Researcher: The target is a CATRA-Associated Small Protein domain-containing protein from Pseudonocardiaceae: MLEREARNDALDVLDDLLGWELPSDRWPEVSARLTALAAAVRANDSAGVTAATVQLELISPLMGPGMGKEPTVPPTDAVREQQAEIVDSLRDKPDDDHPRTG

The starting binder is a nanobody, numbered sequentially along its chain: QVQLVESGGGLVQAGGSLRLSCVVSGSTISKPSFGWYRQAPGKQRELVAAIGTIGATQYVDSVKGRFTISKDNAKKTVYLQMNSLKPEDTADYFCNLRPSDPSLPDVWGQGTQVTVSS

Predicted complex (target, then binder):
Amino acid sequence: MLEREARNDALDVLDDLLGWELPSDRWPEVSARLTALAAAVRANDSAGVTAATVQLELISPLMGPGMGKEPTVPPTDAVREQQAEIVDSLRDKPDDDHPRTG
Amino acid sequence: QVQLVESGGGLVQAGGSLRLSCVVSGSTISKPSFGWYRQAPGKQRELVAAIGTIGATQYVDSVKGRFTISKDNAKKTVYLQMNSLKPEDTADYFCNLRPSDPSLPDVWGQGTQVTVSS
Repeated sequence: MLEREARNDALDVLDDLLGWELPSDRWPEVSARLTALAAAVRANDSAGVTAATVQLELISPLMGPGMGKEPTVPPTDAVREQQAEIVDSLRDKPDDDHPRTG
Repeated sequence: QVQLVESGGGLVQAGGSLRLSCVVSGSTISKPSFGWYRQAPGKQRELVAAIGTIGATQYVDSVKGRFTISKDNAKKTVYLQMNSLKPEDTADYFCNLRPSDPSLPDVWGQGTQVTVSS
């Protein structure tokens, strides 16, 4: 069972990610962070979810002055697929305030 | 309208410390990121430190280990603790708010001057 704050923080960053624009060579780094997040979600590891979510936020274009002169692109299809799978997994997990019966 | 007001600048000797504050007032912006930027005379404004909505922090290499960005959501205040100050840190320091919604513009403060004497 994941803590509500860890789950909600992850969902917030995952939603923002769909609107990110980054240089094309940065998306493999995002994909690696998404892989780590997915593993933490599968393990119901709230601390791991928070840590992976922070690592994703560090890559966000919202954290700095932008990409300078380099061209940026939206998420790749592979990243979009990873994001959607994690969002689906988080929606299916109960949290401390709203346990599921099942 | 959202406004940012910086304070805490001043004159300090090299090796000294200052703490900058940035108070956010006005309408609430959902999920903002904050940054401290600086601009020395004749130079472009540069990022110094940033803090994300969930607390991730990032720093320019020249200040790592010396400066710390933090925030207090209850007080609507962002801080920059500046230790081991050097003359090259002399600049006008600006607080920046960046909304997560890309349709909304960044908000900037008016700046606070930091002068580090040798």

Where does it sit?

Modeller: On a helical surface that includes the target's D9, D12, D16, E57 and L58, and on the adjoining loop from S60 to P65. The nanobody's CDR1 faces D12 and D16, CDR2 lies along E57, and CDR3 and the framework meet the loop. Every structure and outcome here is computed, and none is measured.

Researcher: Each step changes the best binder so far, the baseline. Does Q58R, in CDR2, make it stronger or weaker?

Modeller: Stronger, by prediction. The glutamine only grazes the target's L58 and M63. Arginine rests against M63 and hydrogen-bonds to its backbone, probably helped by its longer reach. The binder's I54 also picks up the target's V13. Q58R joins the baseline.

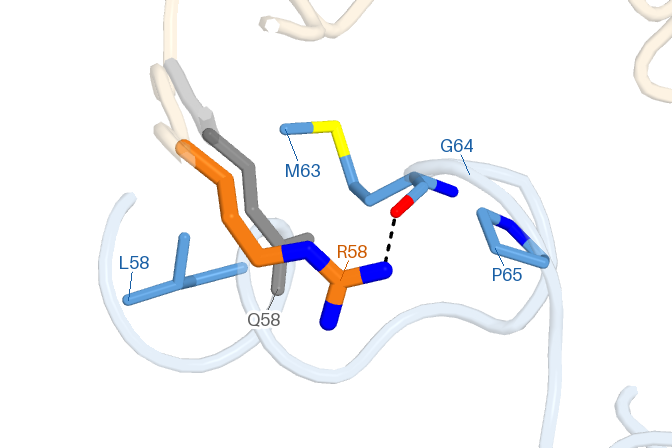
Q58R beside the target's L58 and M63, with the old side chain gray, the new one orange and target residues blue. These views use one predicted model apiece and draw its polar contacts as dashes; the description keeps to bonds found in a majority of the models.

Researcher: What happens to affinity with I51V, also in CDR2?

Modeller: Predicted affinity holds steady. Both side chains merely brush the target's M63, so trimming a carbon appears to matter little. The baseline keeps I51.

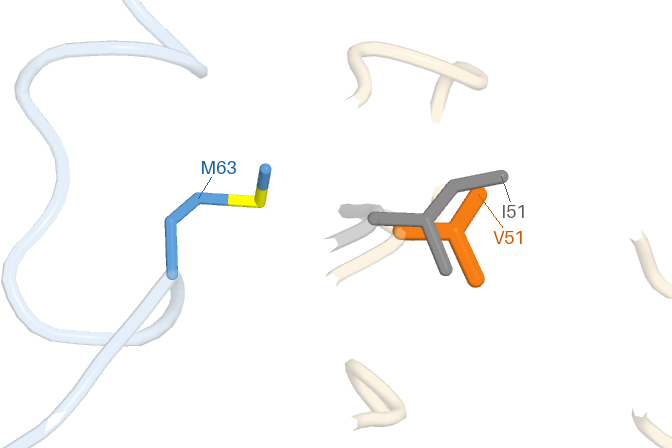
I51V near the target's M63.

Researcher: How would you rate R98Q, in CDR3?

Modeller: Negative for predicted affinity, most likely. The arginine lies against the target's L62 and hydrogen-bonds to the backbone of P61 and G64. Glutamine keeps the L62 contact but loses those bonds, perhaps because it is too short to reach the loop's carbonyls. R98 stays.

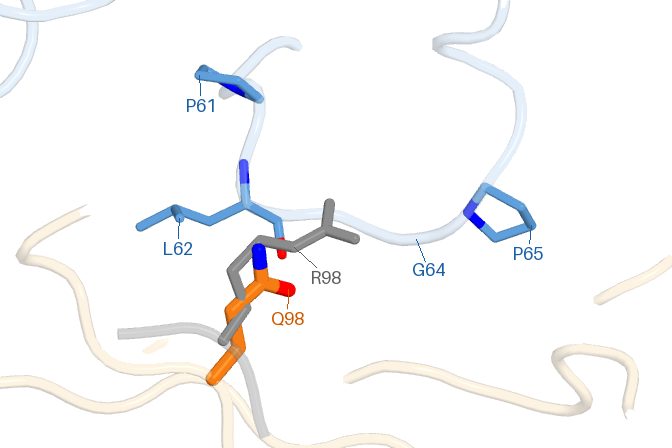
R98Q with the target's P61, L62 and G64.

Researcher: Is S33I, in CDR1, together with R98I an upgrade?

Modeller: No, it's a predicted downgrade. I33 adds the target's M63 to the serine's contact with L62, but I98 has no lasting contact with the target. Losing the arginine could explain the drop, though the two changes aren't separated.

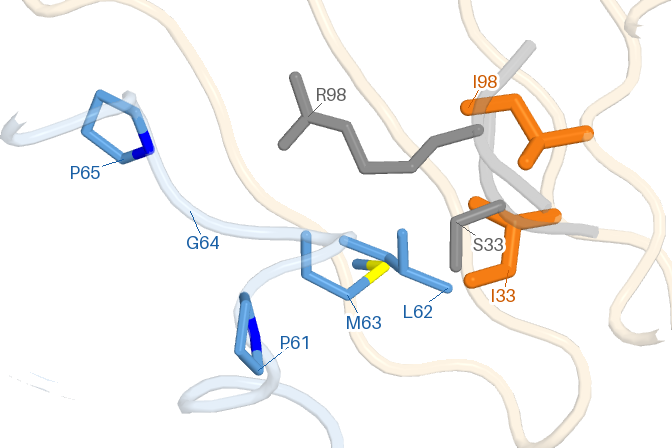
S33I and R98I along the target's P61 to P65.

Researcher: Is the binder stronger or weaker with I51L and G52H in CDR2?

Modeller: Much weaker, in the prediction, with no reliable bound pose. The original residues both skim the target's M63, and G52 also lies near E57. A histidine ring may not fit where glycine sat, but I can't exclude a part for the leucine.

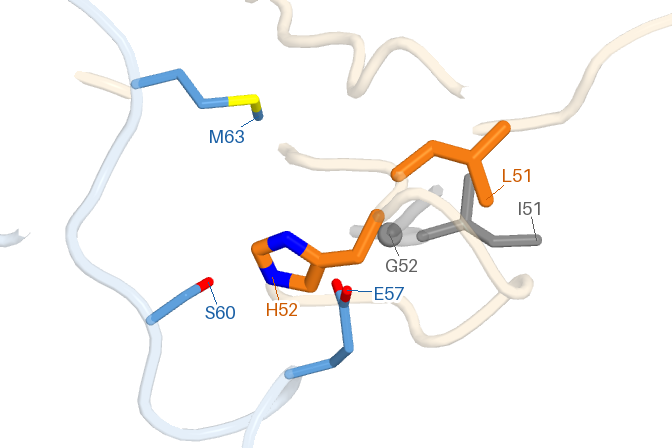
I51L and G52H near the target's E57, S60 and M63.

Researcher: What do T53F, in CDR2, and R98Y do to affinity?

Modeller: Predicted affinity falls. F53 keeps the backbone hydrogen bond to the target's E57 and gains contact with D12. Y98 still leans on the target's L62 but loses the bonds to P61 and G64. That resembles R98Q, so the phenylalanine may not be at fault.

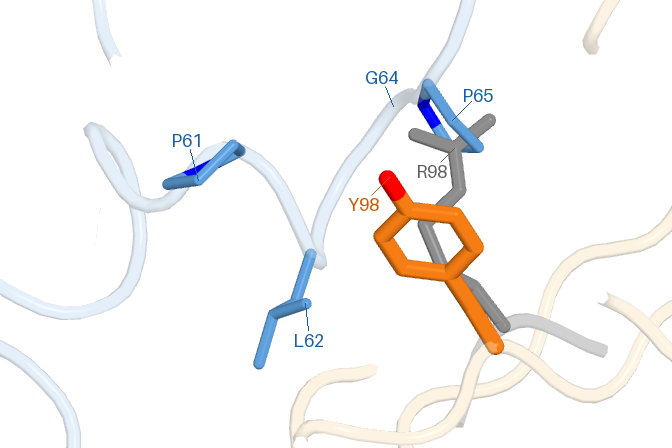
R98Y with the target's P61, L62 and G64.

Researcher: Rate A50H, in CDR2.

Modeller: Null for predicted affinity, most likely. Histidine keeps alanine's contact with the target's M63 and adds packing and a backbone hydrogen bond at G64. Elsewhere some contacts appear, while the binder's Y37 leaves the target's P65 and its A56 leaves V54. Gains and losses may cancel. The baseline keeps A50.

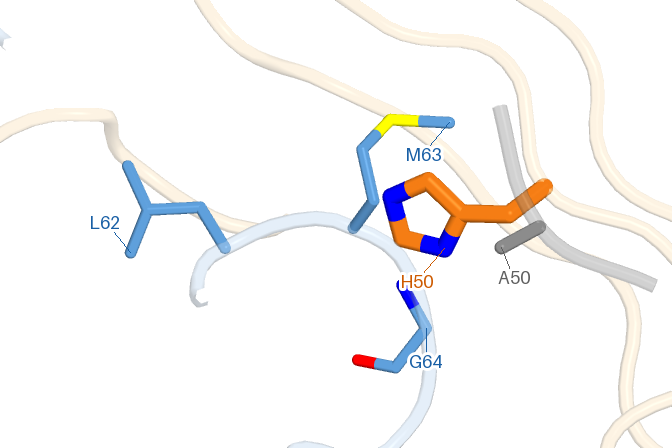
A50H beside the target's L62, M63 and G64.

Researcher: Is A56K, in the same CDR, an upgrade?

Modeller: No, it's a large predicted downgrade, and the binder has no dependable placement. The alanine nestles against the target's V54, E57 and L58, with a backbone hydrogen bond to E57. Pairing lysine with that glutamate sounds attractive, but there is probably no room for it against the helix.

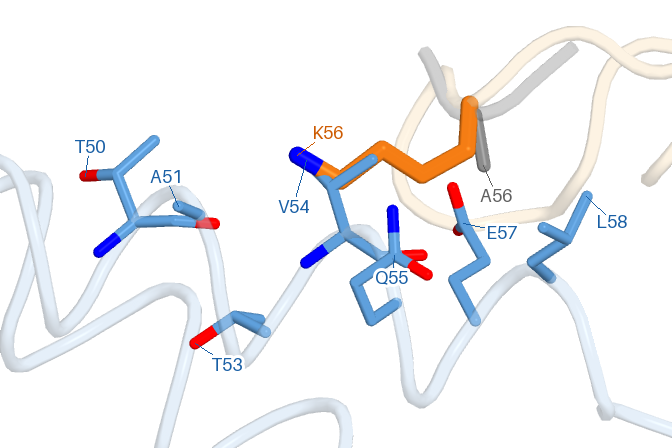
A56K laid onto the earlier design's pose, by the target's V54, E57 and L58.

Researcher: Does R58W give a stronger or weaker binder?

Modeller: A weaker one, as modelled. Tryptophan settles against the target's G64 and P65, giving up arginine's packing and backbone hydrogen bond at M63. The ring's new contacts apparently don't cover that loss, so R58 stays.

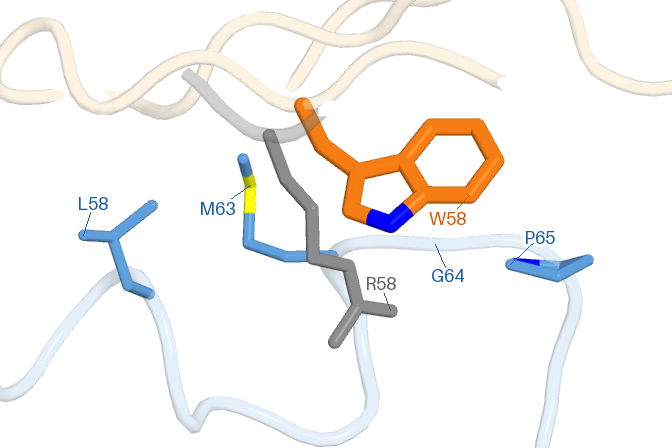
R58W with the target's M63, G64 and P65.

Researcher: What happens to affinity with G52L alone?

Modeller: Predicted affinity falls sharply, and no convincing pose remains. Glycine's contact with the target's E57 and M63 is faint, but its value may lie in taking up so little space. Leucine could push CDR2 off the surface.

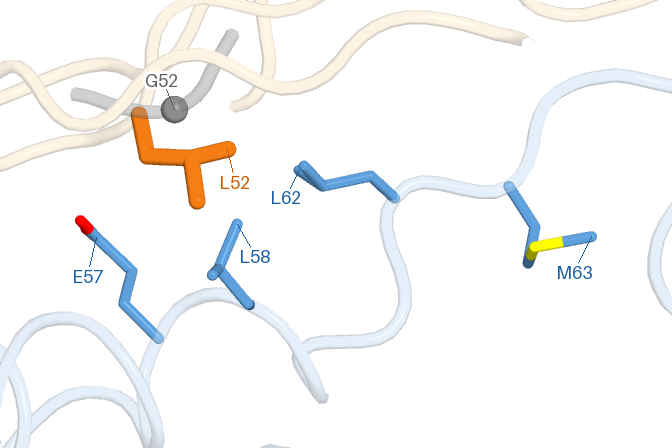
G52L among the target's E57, L58, L62 and M63.

Researcher: How do you rate S33R with R98F?

Modeller: Strongly negative for predicted affinity, with no trustworthy pose. Both original residues touch the target's L62. Phenylalanine's ring cannot make R98's hydrogen bonds, and arginine may crowd the serine's place, but the damage can't be apportioned.

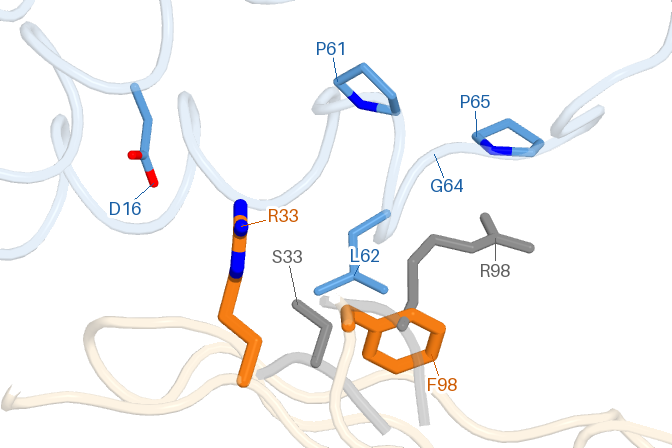
S33R and R98F with the target's D16, P61, L62 and G64.

Researcher: Is K31R, in CDR1, plus I54T, in CDR2, an upgrade?

Modeller: Yes, it's a predicted upgrade. The lysine forms a salt bridge with the target's D16, whereas arginine bridges both D12 and D16 and packs against D12. T54 gives up isoleucine's contacts with the target's V13 and T53, but keeps D9 and the backbone bond to E57, and adds a further hydrogen bond to E57. The binder's T53 also gains a bond to E57, while its G55 and A56 lose theirs. The polar groups seem well matched to this acidic surface, though this step can't divide the credit. Both changes enter the baseline.

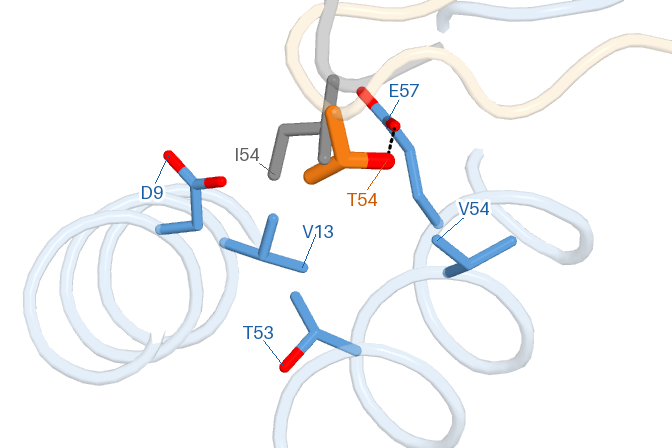
I54T with the target's D9, V13, T53 and E57.

Researcher: Is G52K stronger or weaker than this baseline?

Modeller: Far weaker, by prediction, with no clear way of docking. A positive charge near the target's E57 doesn't rescue it. As with leucine, size is the likely obstacle.

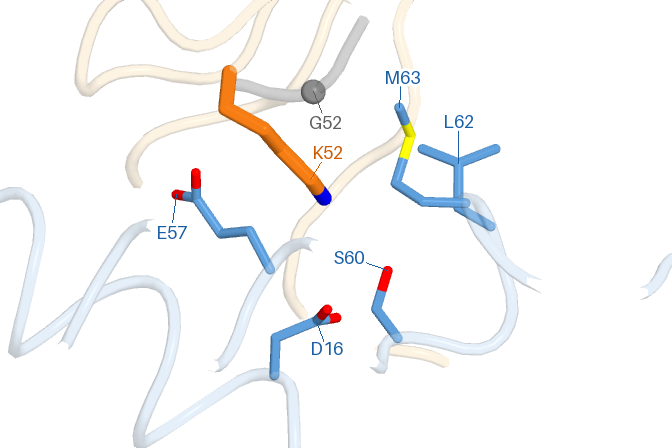
G52K near the target's E57, S60, L62 and M63.

Researcher: What happens to affinity with R31S and R98L?

Modeller: Predicted affinity drops steeply, leaving no reliable pose. Serine cannot form salt bridges with the target's D12 and D16, and leucine's side chain cannot hydrogen-bond to P61 and G64. The binder presumably loses its hold on both helix and loop.

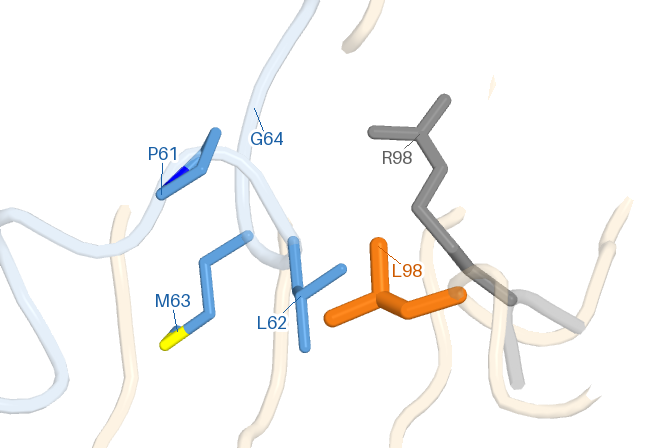
R98L laid onto the earlier design's pose, beside the target's P61, L62 and G64.

Researcher: Rate G52N.

Modeller: Strongly negative for predicted affinity, again without a settled pose. Even a modest polar side chain seems too much beside the target's E57 and M63. CDR2 may need glycine's small size, its backbone flexibility, or both.

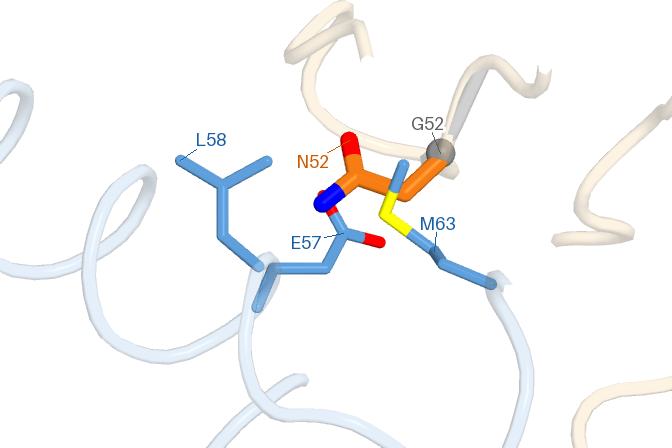
G52N laid onto the earlier design's pose, near the target's E57, L58 and M63.

Researcher: Is R58Y an upgrade?

Modeller: No, it's a large predicted downgrade. In this baseline the arginine hydrogen-bonds to the backbone of the target's L58 and M63. Tyrosine spreads across M63, G64 and P65 but makes neither bond. The binder's T54 also loses the target's D9, and R98 loses its bond to G64. As with tryptophan, aromatic packing seems a poor substitute for backbone bonds.

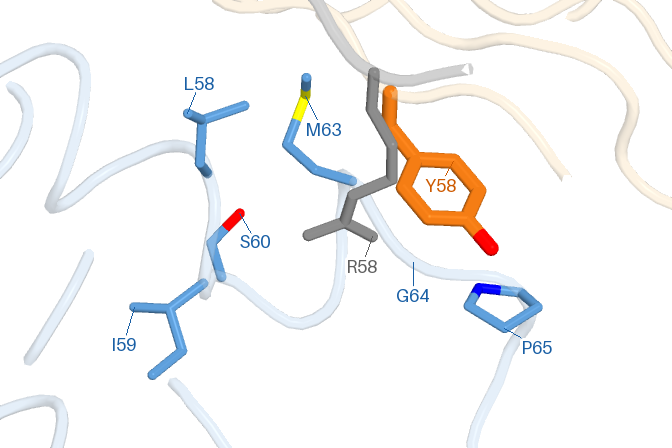
R58Y with the target's L58, M63, G64 and P65.

Researcher: Is the binder stronger or weaker with R31K, leaving T54 in place?

Modeller: Weaker, as computed. Lysine still packs against the target's D12 and pairs with D16, but the D12 salt bridge goes. This isolates a benefit from R31, probably because its broad guanidinium group can span neighbouring carboxylates. It doesn't establish what T54 contributes.

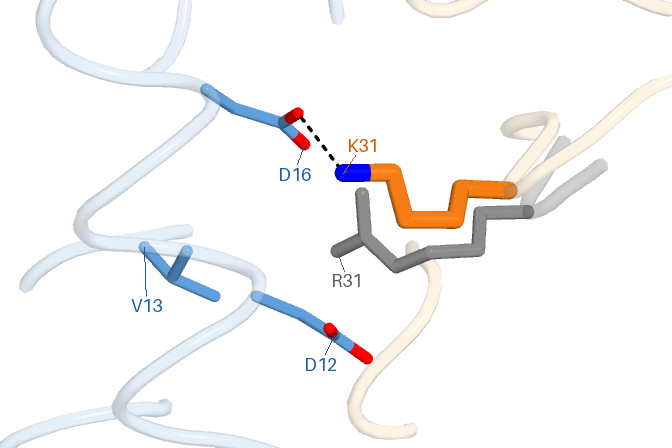
R31K with the target's D12, V13 and D16.

Researcher: What happens to affinity with T53L?

Modeller: Predicted affinity rises. Leucine gives up threonine's additional hydrogen bond to the target's E57, keeps the backbone one, and packs against D12 and V13. The binder's R31 also gains a salt bridge with the target's D15. Covering the nonpolar V13, along with that new charge pair, plausibly outweighs the lost bond. T53L joins the baseline.

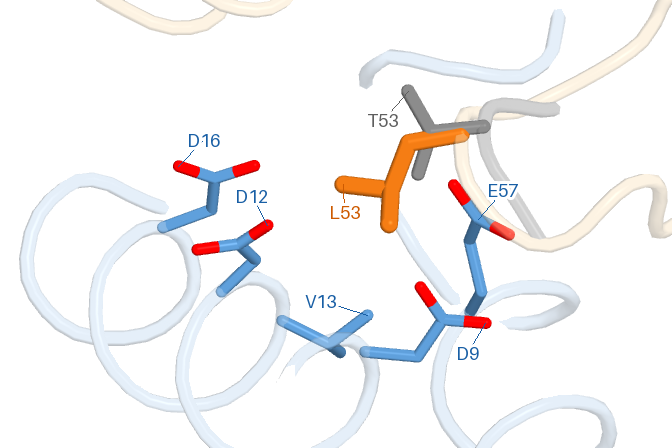
T53L with the target's D12, V13 and E57.

Researcher: Which design comes out best overall?

Modeller: The one carrying K31R, T53L, I54T and Q58R, which is predicted to bind far better than the start, with a confidently modelled interface: QVQLVESGGGLVQAGGSLRLSCVVSGSTISRPSFGWYRQAPGKQRELVAAIGLTGATRYVDSVKGRFTISKDNAKKTVYLQMNSLKPEDTADYFCNLRPSDPSLPDVWGQGTQVTVSS

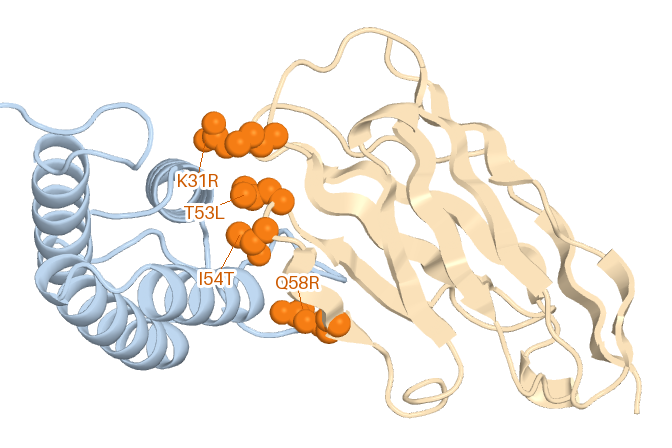
The final complex, with the target pale blue, the binder pale orange and side chains that differ from the start as orange spheres.

Researcher: So what does this target want from a binder?

Modeller: The predictions favor arginine at binder positions 31, 58 and 98. R31 meets the target's acidic D12, D15 and D16, while R58 and R98 hydrogen-bond to the backbone at L58 and along the P61 to G64 loop. Between these patches they favor leucine at binder position 53, against the target's D12 and V13, and a CDR2 backbone close enough to bond with E57. Threonine suits binder position 54, though its separate benefit is unproven.

They also favor keeping the binder's G52 and a small residue at 56, while valine at 51 and histidine at 50 are tolerated without gain. They weigh against any of the side chains tried at 52, lysine at 56, aromatic rings at 58 and giving up R98, since every variant lacking it has weaker predicted binding.